# Side-chain changes in a minibinder for a Mesorhizobium HEPN protein

Our target is a MAE-28990/MAE-18760-like HEPN domain-containing protein from an unclassified Mesorhizobium.

Target sequence: MNETTILKEKLDELEAILESTKELEKRQKANVRTHYQKRQLIAFLRATSYVMLYNALESAMRSVMRSIRENIESEGVSSSEVAEYWRLDIVQAAFLDRMQAGTNHGNLLTDFVPFMTGRPSWDGPKKDRLPFSGNFGQTAAVKLRDSLAITWVAPPHTLGGSDLENVRERRNALAHGLESFTEAGEKVTASDLLEMLERVRRFMLSYLAALEEYRECKGYLKPLGEGLGIDAGPEGTPDSSGGELLQNG

Starting binder, 71 residues: MSDFLKNLSKEERKKYKKYAEKFKKQVEKEIKKLEKEIAKIKDPKSAKKKLLLEKLDWALLIKKFIDKFLE

Computed backbone of the complex, before any changes:
Amino acid sequence: MNETTILKEKLDELEAILESTKELEKRQKANVRTHYQKRQLIAFLRATSYVMLYNALESAMRSVMRSIRENIESEGVSSSEVAEYWRLDIVQAAFLDRMQAGTNHGNLLTDFVPFMTGRPSWDGPKKDRLPFSGNFGQTAAVKLRDSLAITWVAPPHTLGGSDLENVRERRNALAHGLESFTEAGEKVTASDLLEMLERVRRFMLSYLAALEEYRECKGYLKPLGEGLGIDAGPEGTPDSSGGELLQNG
Amino acid sequence: MSDFLKNLSKEERKKYKKYAEKFKKQVEKEIKKLEKEIAKIKDPKSAKKKLLLEKLDWALLIKKFIDKFLE
Repeated sequence: MNETTILKEKLDELEAILESTKELEKRQKANVRTHYQKRQLIAFLRATSYVMLYNALESAMRSVMRSIRENIESEGVSSSEVAEYWRLDIVQAAFLDRMQAGTNHGNLLTDFVPFMTGRPSWDGPKKDRLPFSGNFGQTAAVKLRDSLAITWVAPPHTLGGSDLENVRERRNALAHGLESFTEAGEKVTASDLLEMLERVRRFMLSYLAALEEYRECKGYLKPLGEGLGIDAGPEGTPDSSGGELLQNG
Repeated sequence: MSDFLKNLSKEERKKYKKYAEKFKKQVEKEIKKLEKEIAKIKDPKSAKKKLLLEKLDWALLIKKFIDKFLE
């Protein structure tokens, strides 16, 4: 099951919760004696949706990053055949391992020699590492896209992914105790959140599909012509539009 | 890279930066050594030169990481 399918299922579950919350909003006036308690519950459910949504997004990103690293490990290629982003990712992982081990080693560079001439590898915890450390949002998504040289644009009617920044900010405020769930939930309606969810769904399913295509086309490997000195295509092609590569490696 | 440092305590940031500076010095020495070895090889198609250029590419990449990490 791919990351897009798993995210769809999680977002469908959240949508069902928000539809039920919307029904609770319609009925909250029916019982005067319990209005306050039902209002508090409704606000809590609204705010909880930010946490559920953010966690679903981060989980999907963790899964796709892990799957790309696993694919790289299974290629049977040397680390020098891997695209620069992933070679930097390997370097960072190795550097962090050295620092966590207490820095008792003399020459740090000798620890890097084996992976410079060997096969790419991450240990288990490093395969799950994210470049945004709990700050996933539109800016992080665009930065990763650019770092991987993916030609993807946000689909129409997604506000360019601005909802992701709001979801991140709200989840962080809730997680750090800067705002209570009921305070945050009083600021929105279930309908507001359903509209937001639809825009986030559209953005993220498109974005994940682009990352999955990158993985399937082995975008994480160096282009064939760069590593071997073999001409993969004419340099200085007179007609750049006619030189489009329809097959990604 | 700077995002990683932003999520660390002040003491952890200081420790990581000190370690990165030590590593930077080691990488810079290796780059100079590789450049001198490559300059001695006159044959542009030498297999040894190709291997050294590959090692230099890695060293430059590691330096690029360290420079970004220290920003």

Everything I describe, structures and effects alike, is computed by a structural model: likely, perhaps, but not verified by any measurement.

## Step 1: phenylalanine 4 to leucine, asparagine 7 to glutamine, phenylalanine 65 to alanine

This triple variant probably binds about as strongly as the starting design, so the baseline stays put. On the binder's first helix, Phe4 rests against target Leu96, and Leu4 does the same. Residue 7 has no lasting contact either way. On the third helix, Phe65 touches target Val91, Gln92 and Phe95; Ala65 keeps the first two and loses Phe95, as expected of a much smaller side chain. The pose also shifts, and binder Phe23 and Gln26 lose contacts. Why this costs so little overall, the contacts don't say.

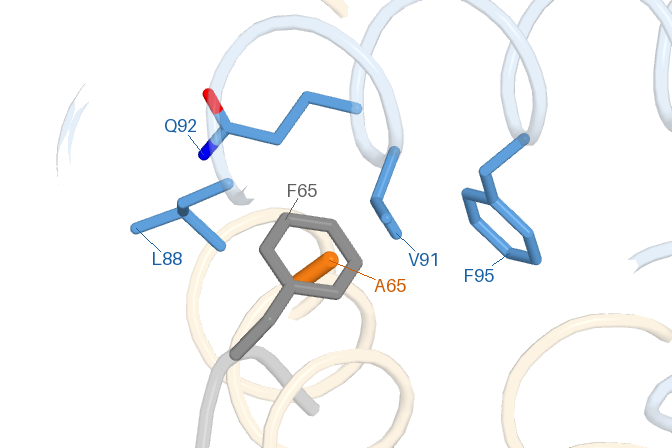
Phenylalanine 65 to alanine, with the old side chain in gray, the new one in orange and target residues Leu88, Val91, Gln92 and Phe95 in blue. Here and below, any dashes link polar atoms that lie close in one sampled model; some don't hold up in repeat predictions, and the text doesn't count them.

## Step 2: aspartate 57 to glutamate

Predicted binding verdict, aspartate 57 to glutamate in the binder: improved. In the baseline, Asp57 on the third helix has no steady partner. Glu57 forms salt bridges with target Arg87 and Lys222. The charge is the same but the side chain is longer, which probably lets it reach those two positive residues. Binder Phe23 gives up Leu109 and Phe112 on the target, yet the balance is favorable. Glu57 is carried forward into the new baseline.

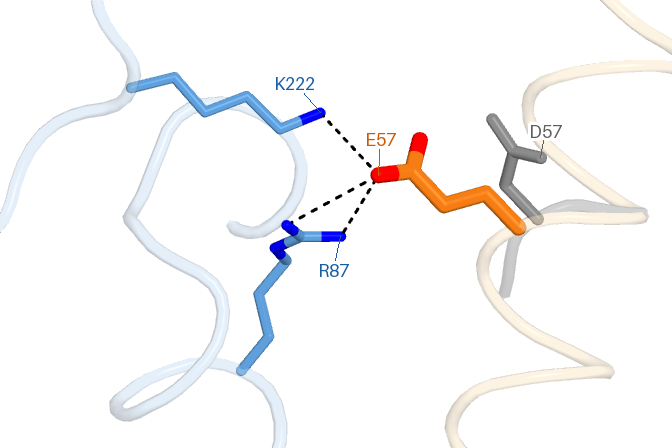
Aspartate 57 to glutamate, shown with target residues Arg87 and Lys222.

## Step 3: tryptophan 58 to arginine

With arginine at position 58, the model expects an inferior binder. Trp58, next door to Glu57, lies against target Ser79, Ser80, Arg87, Val91 and Met116, and hydrogen-bonds to Ser80. Arg58 touches only Met116 and Thr117. The pose moves, and Glu57 loses its salt bridge with Lys222. A likely reason is that a charged side chain gains little from the nonpolar surface here. Trp58 stays in the baseline.

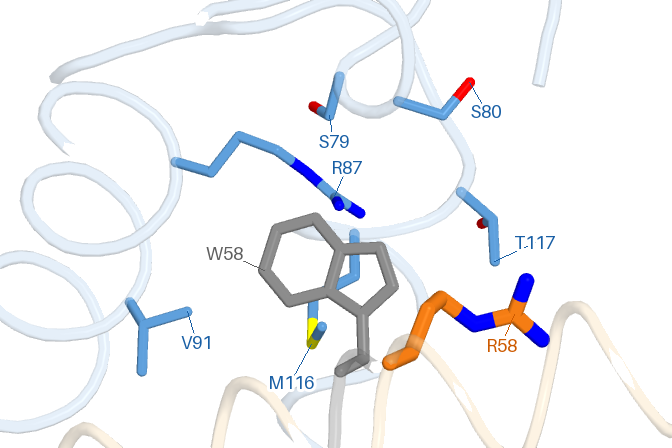
Tryptophan 58 to arginine, shown with target residues Ser79, Ser80, Arg87, Val91, Met116 and Thr117.

## Step 4: valine 27 to isoleucine

Now the second helix. On valine 27 to isoleucine, the prediction is that the binder holds the target much as the baseline does. Val27 sits against target Leu109, and so does Ile27. The two side chains are both nonpolar and differ by a single carbon, so a small effect is plausible. The pose shifts a little and binder Lys55 lets go of Met116. The baseline keeps Val27.

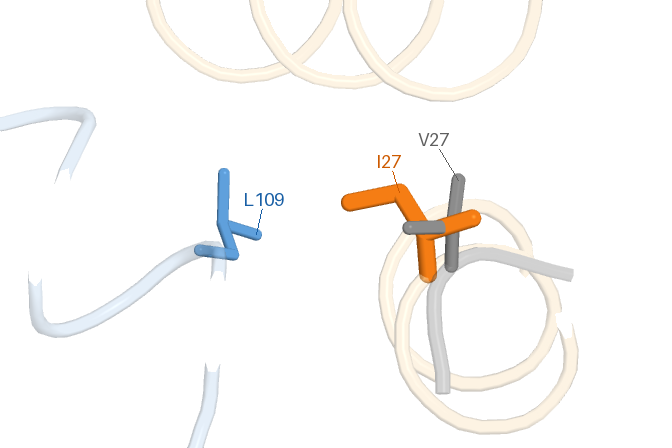
Valine 27 to isoleucine, shown with target residue Leu109.

## Step 5: leucine 61 to tyrosine

Introduced into the binder, leucine 61 to tyrosine gives a predicted affinity that is severely compromised. Leu61, on the third helix, nestles against target Glu84, Arg87 and Leu88. With Tyr61, the model finds no placement it can trust, so there are no new contacts to compare. Tyrosine is bulkier and more polar than leucine, and probably suits this spot poorly. The change is dropped.

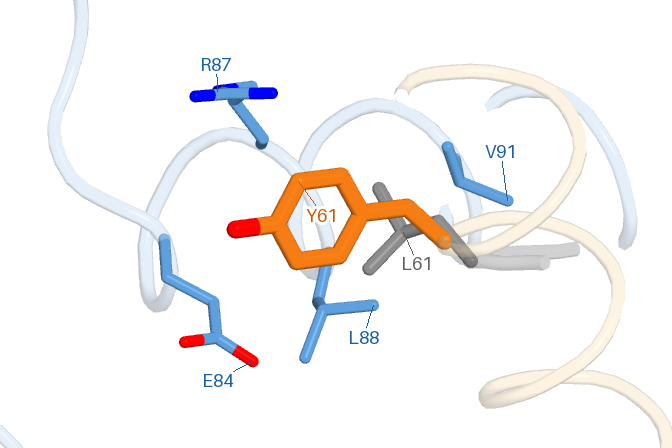
Leucine 61 to tyrosine, shown with target residues Glu84, Arg87, Leu88 and Val91.

## Step 6: leucine 61 to alanine

Same position, opposite direction in size. Logged leucine 61 to alanine; predicted affinity for the target: much worse. Again the model offers no dependable placement, so the fate of the contacts with Glu84, Arg87 and Leu88 is unknown. Alanine is nonpolar like leucine but far smaller, and probably leaves too little side chain to cover this surface. Leu61 remains.

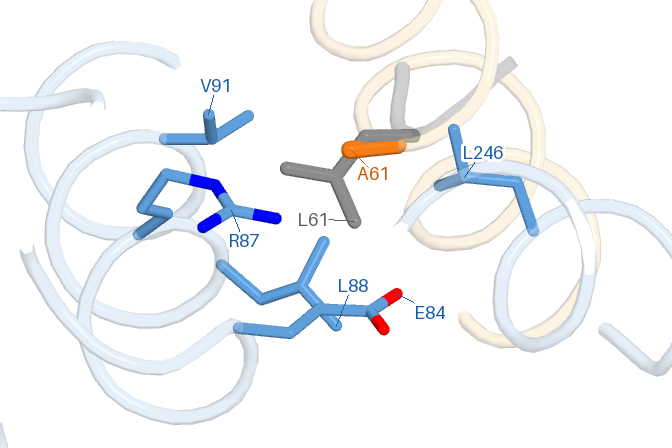
Leucine 61 to alanine, shown with target residues Glu84, Arg87, Leu88, Val91 and Leu246.

## Step 7: leucine 61 to phenylalanine

The leucine 61 to phenylalanine variant probably binds far less strongly. This time we do get contacts, and they look good at first: Phe61 keeps Glu84, Arg87 and Leu88 and adds Val91. But the pose shifts, and binder Trp58 loses both Val91 and its hydrogen bond to Ser80. Perhaps the larger ring crowds its surroundings. It's a useful warning that more contacts at one residue needn't mean a better binder. The baseline is unchanged.

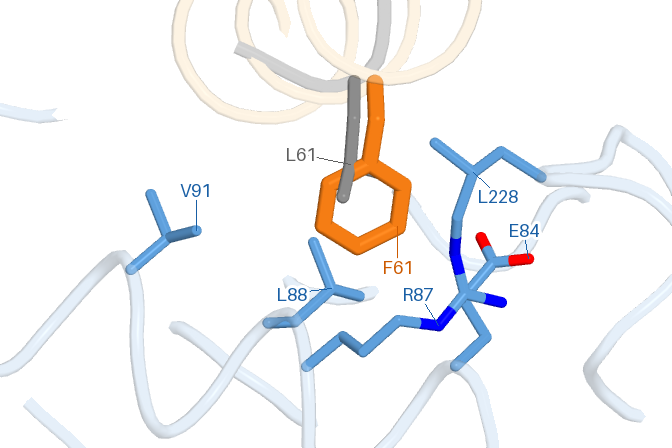
Leucine 61 to phenylalanine, with the old binder laid onto the new pose, near target residues Glu84, Arg87, Leu88, Val91 and Leu228.

## Step 8: leucine 61 to isoleucine, lysine 64 to leucine, phenylalanine 69 to leucine

Predicted binding verdict for these three changes together: worsened. Ile61 touches the same Glu84, Arg87 and Leu88 as before, and Leu69 still meets Phe95. The clear loss is at position 64, where lysine has a salt bridge with target Glu84 and leucine, uncharged, cannot; it keeps only the contact with Leu88. That loss may contribute, but three changes arrive at once and the pose moves, so we can't assign blame. None is kept.

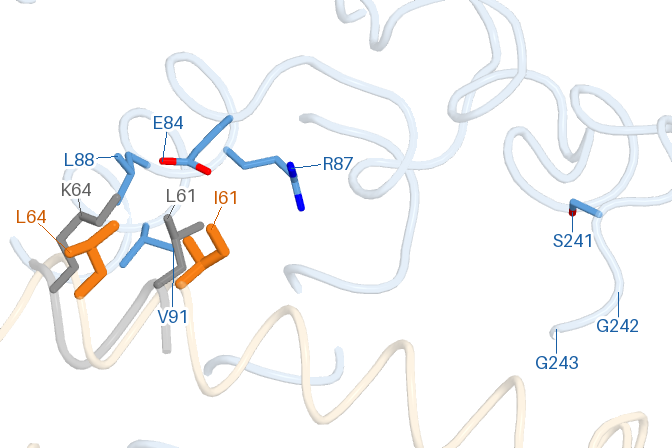
Leucine 61 to isoleucine and lysine 64 to leucine, shown with target residues Glu84, Arg87, Leu88, Val91, Ser241, Gly242 and Gly243.

## Step 9: tyrosine 16 to isoleucine

With tyrosine 16 to isoleucine installed, the binder is expected to prove a much inferior one. Tyr16, on the second helix, lies against target Met99, and Ile16 still does. Binder Tyr19 even gains Asn104, and Phe23 gains Phe112. So the listed contacts don't account for so large a drop. What we can say is that isoleucine lacks both the aromatic ring and the hydroxyl, and one or both probably matter. Tyr16 stays.

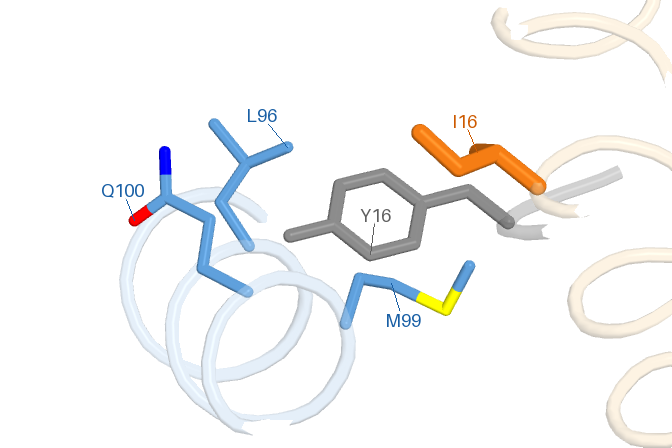
Tyrosine 16 to isoleucine, shown with target residues Leu96, Met99 and Gln100.

## Step 10: phenylalanine 23 to serine, glutamine 26 to glutamate, lysine 55 to tyrosine

For this trio, the model has the binder gripping the target far more tightly. Ser23 keeps Phe95 and adds a hydrogen bond to target His105. Gln26 is only loosely placed in the baseline; Glu26 hydrogen-bonds to the backbone of Asn107 and Leu108 and lies against His105, Gly106 and Leu108. Lys55 touches Met116, whereas Tyr55 hovers near several residues without settling. The pose shifts too, bringing Phe4 onto Met99. The new polar contacts may well help, but no step separates the three changes. All three join Glu57 in the new baseline.

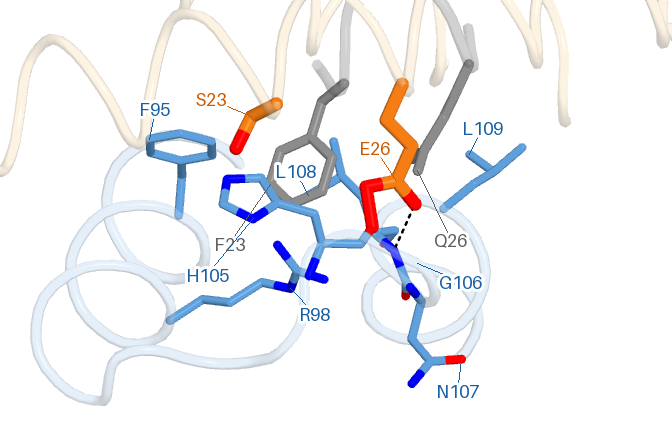
Glutamine 26 to glutamate and phenylalanine 23 to serine, shown with target residues Phe95, Arg98, His105, Gly106, Asn107, Leu108 and Leu109.

## Step 11: glutamate 35 to arginine

Introduced into the binder, glutamate 35 to arginine gives a predicted affinity that is conserved. Residue 35, on the second helix, has no steady target contact before or after. Even a full reversal of charge seems to go unnoticed, probably because the target is out of reach. The baseline keeps Glu35.

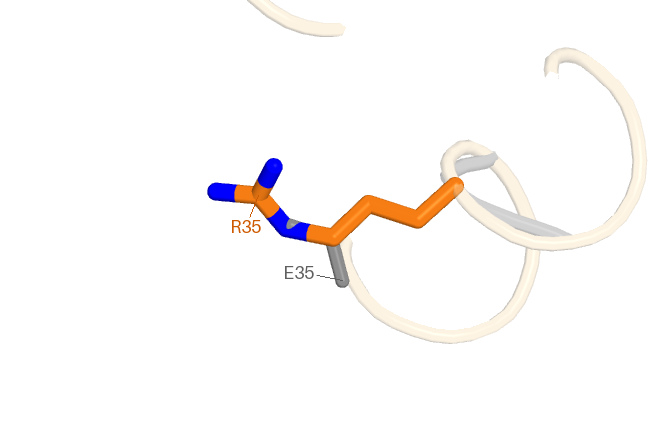
Glutamate 35 to arginine, with the old binder laid onto the new pose and no target residue close enough to be drawn.

## Step 12: lysine 22 to glutamine

Logged lysine 22 to glutamine; predicted affinity for the target: maintained. Lys22 rests against target His105. Gln22 does too, and adds a hydrogen bond to it. Against that, the pose shifts and binder Glu26 loses its hydrogen bonds to the backbone of Asn107 and Leu108. Gain and loss may roughly cancel. Lys22 stays.

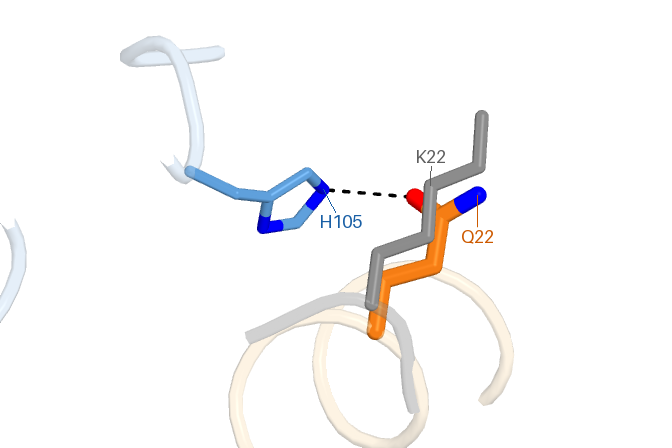
Lysine 22 to glutamine, shown with target residue His105.

## Step 13: leucine 56 to phenylalanine

The leucine 56 to phenylalanine variant probably binds about as strongly as the baseline. Position 56 is on the third helix, yet neither side chain makes a steady contact with the target. Extra nonpolar bulk likely brings little where there is nothing to cover. The baseline holds.

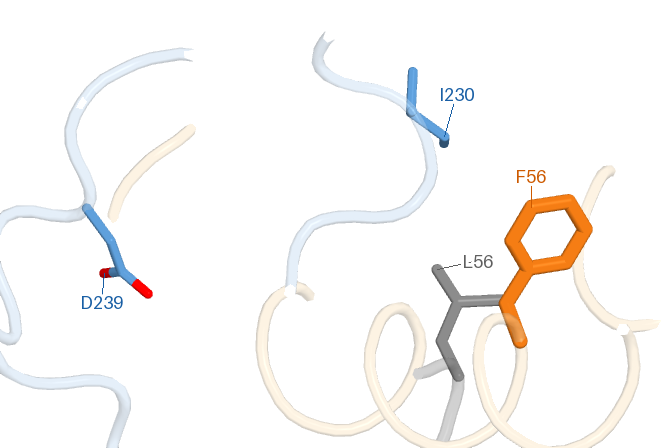
Leucine 56 to phenylalanine, shown with target residues Ile230 and Asp239.

## Step 14: glutamate 57 to isoleucine

Back to position 57. Predicted binding verdict, glutamate 57 to isoleucine: much worsened. Glu57 has its salt bridges with target Arg87 and Lys222; Ile57 loses both and rests against Leu228 instead. Losing the negative charge beside two positive residues is the likely cause, though the pose also shifts and Glu26 gives up some contacts. Glu57 remains.

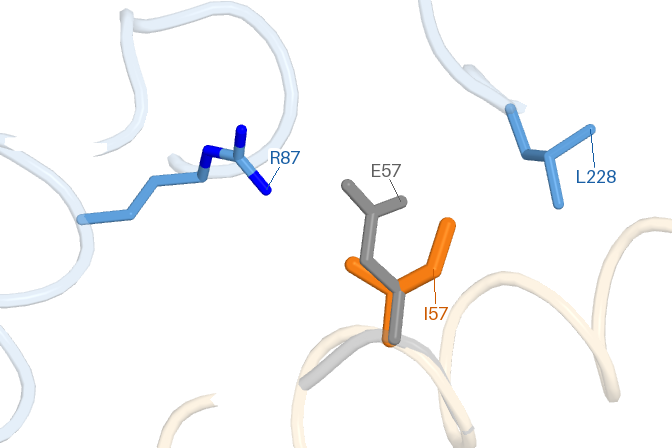
Glutamate 57 to isoleucine, with the old binder laid onto the new pose, near target residues Arg87 and Leu228.

## Step 15: tyrosine 16 to phenylalanine

With phenylalanine at position 16, the model again expects a far inferior binder. This change keeps the ring and removes only the hydroxyl. Phe16 holds Met99 but loses target Gln100, and binder Tyr19 and Lys22 both lose His105. So the hydroxyl itself seems to matter, perhaps through its polarity, though no hydrogen bond from Tyr16 is seen in the model. The baseline keeps tyrosine.

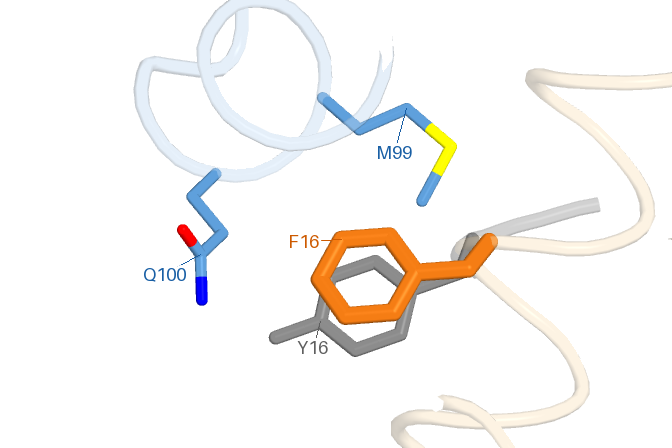
Tyrosine 16 to phenylalanine, shown with target residues Met99 and Gln100.

## Step 16: glutamate 57 to glutamine

On glutamate 57 to glutamine, the prediction is looser binding to the target. Glutamine is nearly the same size as glutamate but neutral. Both salt bridges go, leaving only a faint brush with Lys222 and Leu228. That points to charge, not just length, as what serves this position. Glu57 stays once more.

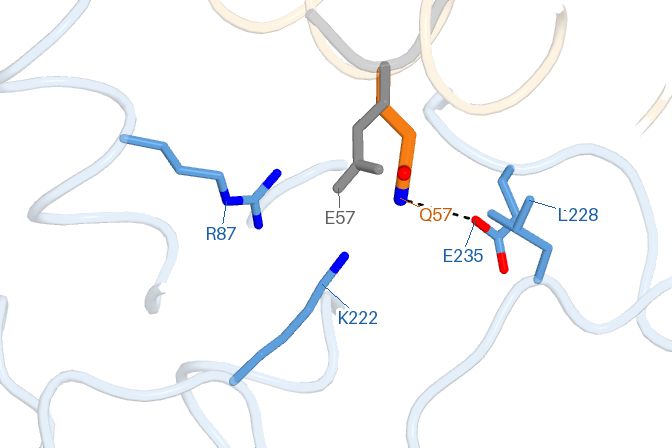
Glutamate 57 to glutamine, shown with target residues Arg87, Lys222, Leu228 and Glu235.

## Step 17: tryptophan 58 to isoleucine

Introduced into the binder, tryptophan 58 to isoleucine gives a predicted affinity that is improved. Trp58 gives up Ser79, Arg87, Val91 and its hydrogen bond to Ser80. In return, Ile58 sits against target Leu109, Val113 and Met116, and the shifted pose lets binder Glu30 hydrogen-bond to Asn107. A compact nonpolar side chain probably suits that nonpolar trio. Ile58 enters the baseline.

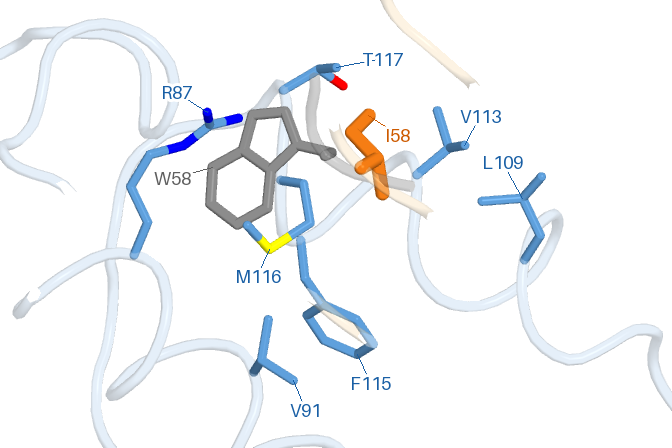
Tryptophan 58 to isoleucine, shown with target residues Arg87, Val91, Leu109, Val113, Phe115, Met116 and Thr117.

## Step 18: aspartate 3 to lysine

Logged aspartate 3 to lysine; predicted affinity for the target: maintained. Near the start of the first helix, Asp3 touches target Phe132 and Ser133 and hydrogen-bonds to the backbone of Ser133. Lys3 keeps only the touch on Ser133. Tyr55 gains Leu109, which may offset part of the loss. Asp3 stays.

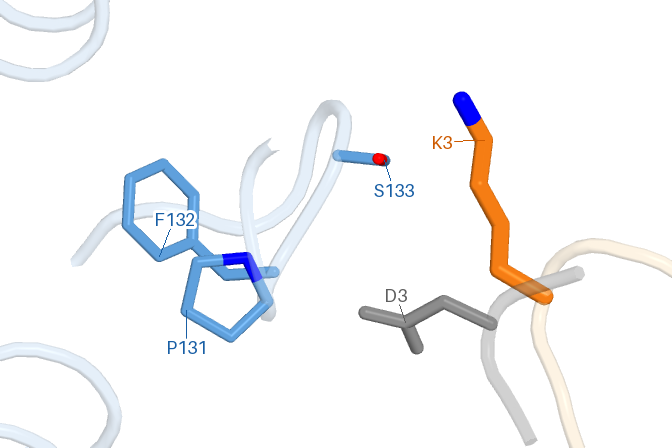
Aspartate 3 to lysine, shown with target residues Pro131, Phe132 and Ser133.

## The design we end with

The best design is the one from step 17, carrying serine 23, glutamate 26, tyrosine 55, glutamate 57 and isoleucine 58. It is predicted to bind far better than the starting design.

Final binder: MSDFLKNLSKEERKKYKKYAEKSKKEVEKEIKKLEKEIAKIKDPKSAKKKLLLEYLEIALLIKKFIDKFLE

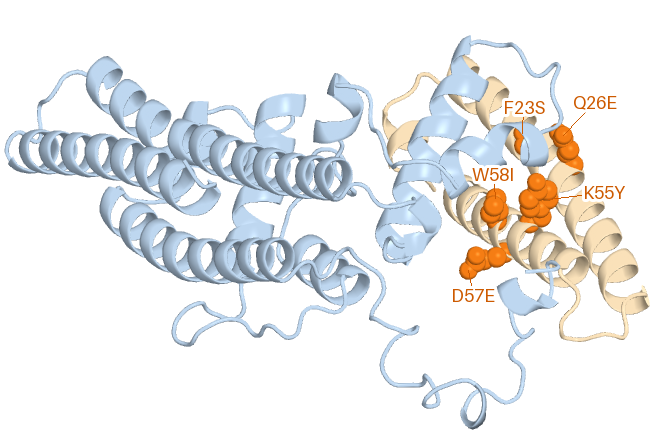
The whole final complex, with the target in pale blue, the binder in pale orange and the side chains that differ from the start as orange spheres.

## What this target wants from a binder

The predictions favor a third helix that mixes charge with well-sized nonpolar groups. Position 57 wants a negative charge on a side chain long enough to reach target Arg87: aspartate, glutamine and isoleucine all fare worse than glutamate. Position 61 wants leucine. Alanine, phenylalanine and tyrosine are each predicted to be very costly, while isoleucine was tried only in company. Position 58 favors compact, nonpolar isoleucine over tryptophan, and arginine is best avoided. Keeping Lys64 opposite target Glu84 looks sensible, though its loss was never tested alone.

On the second helix, keep Tyr16, hydroxyl included. Serine 23 and glutamate 26, facing the target's 105 to 108 stretch, look valuable, but they arrived together with tyrosine 55, so their shares are unknown.

Elsewhere there is more freedom. Positions 35 and 56 make no steady contact, and the single changes tried at 3, 22 and 27 hardly matter in the predictions. The broader lesson is to match charge and size to the target, and not to judge a change by its number of contacts alone.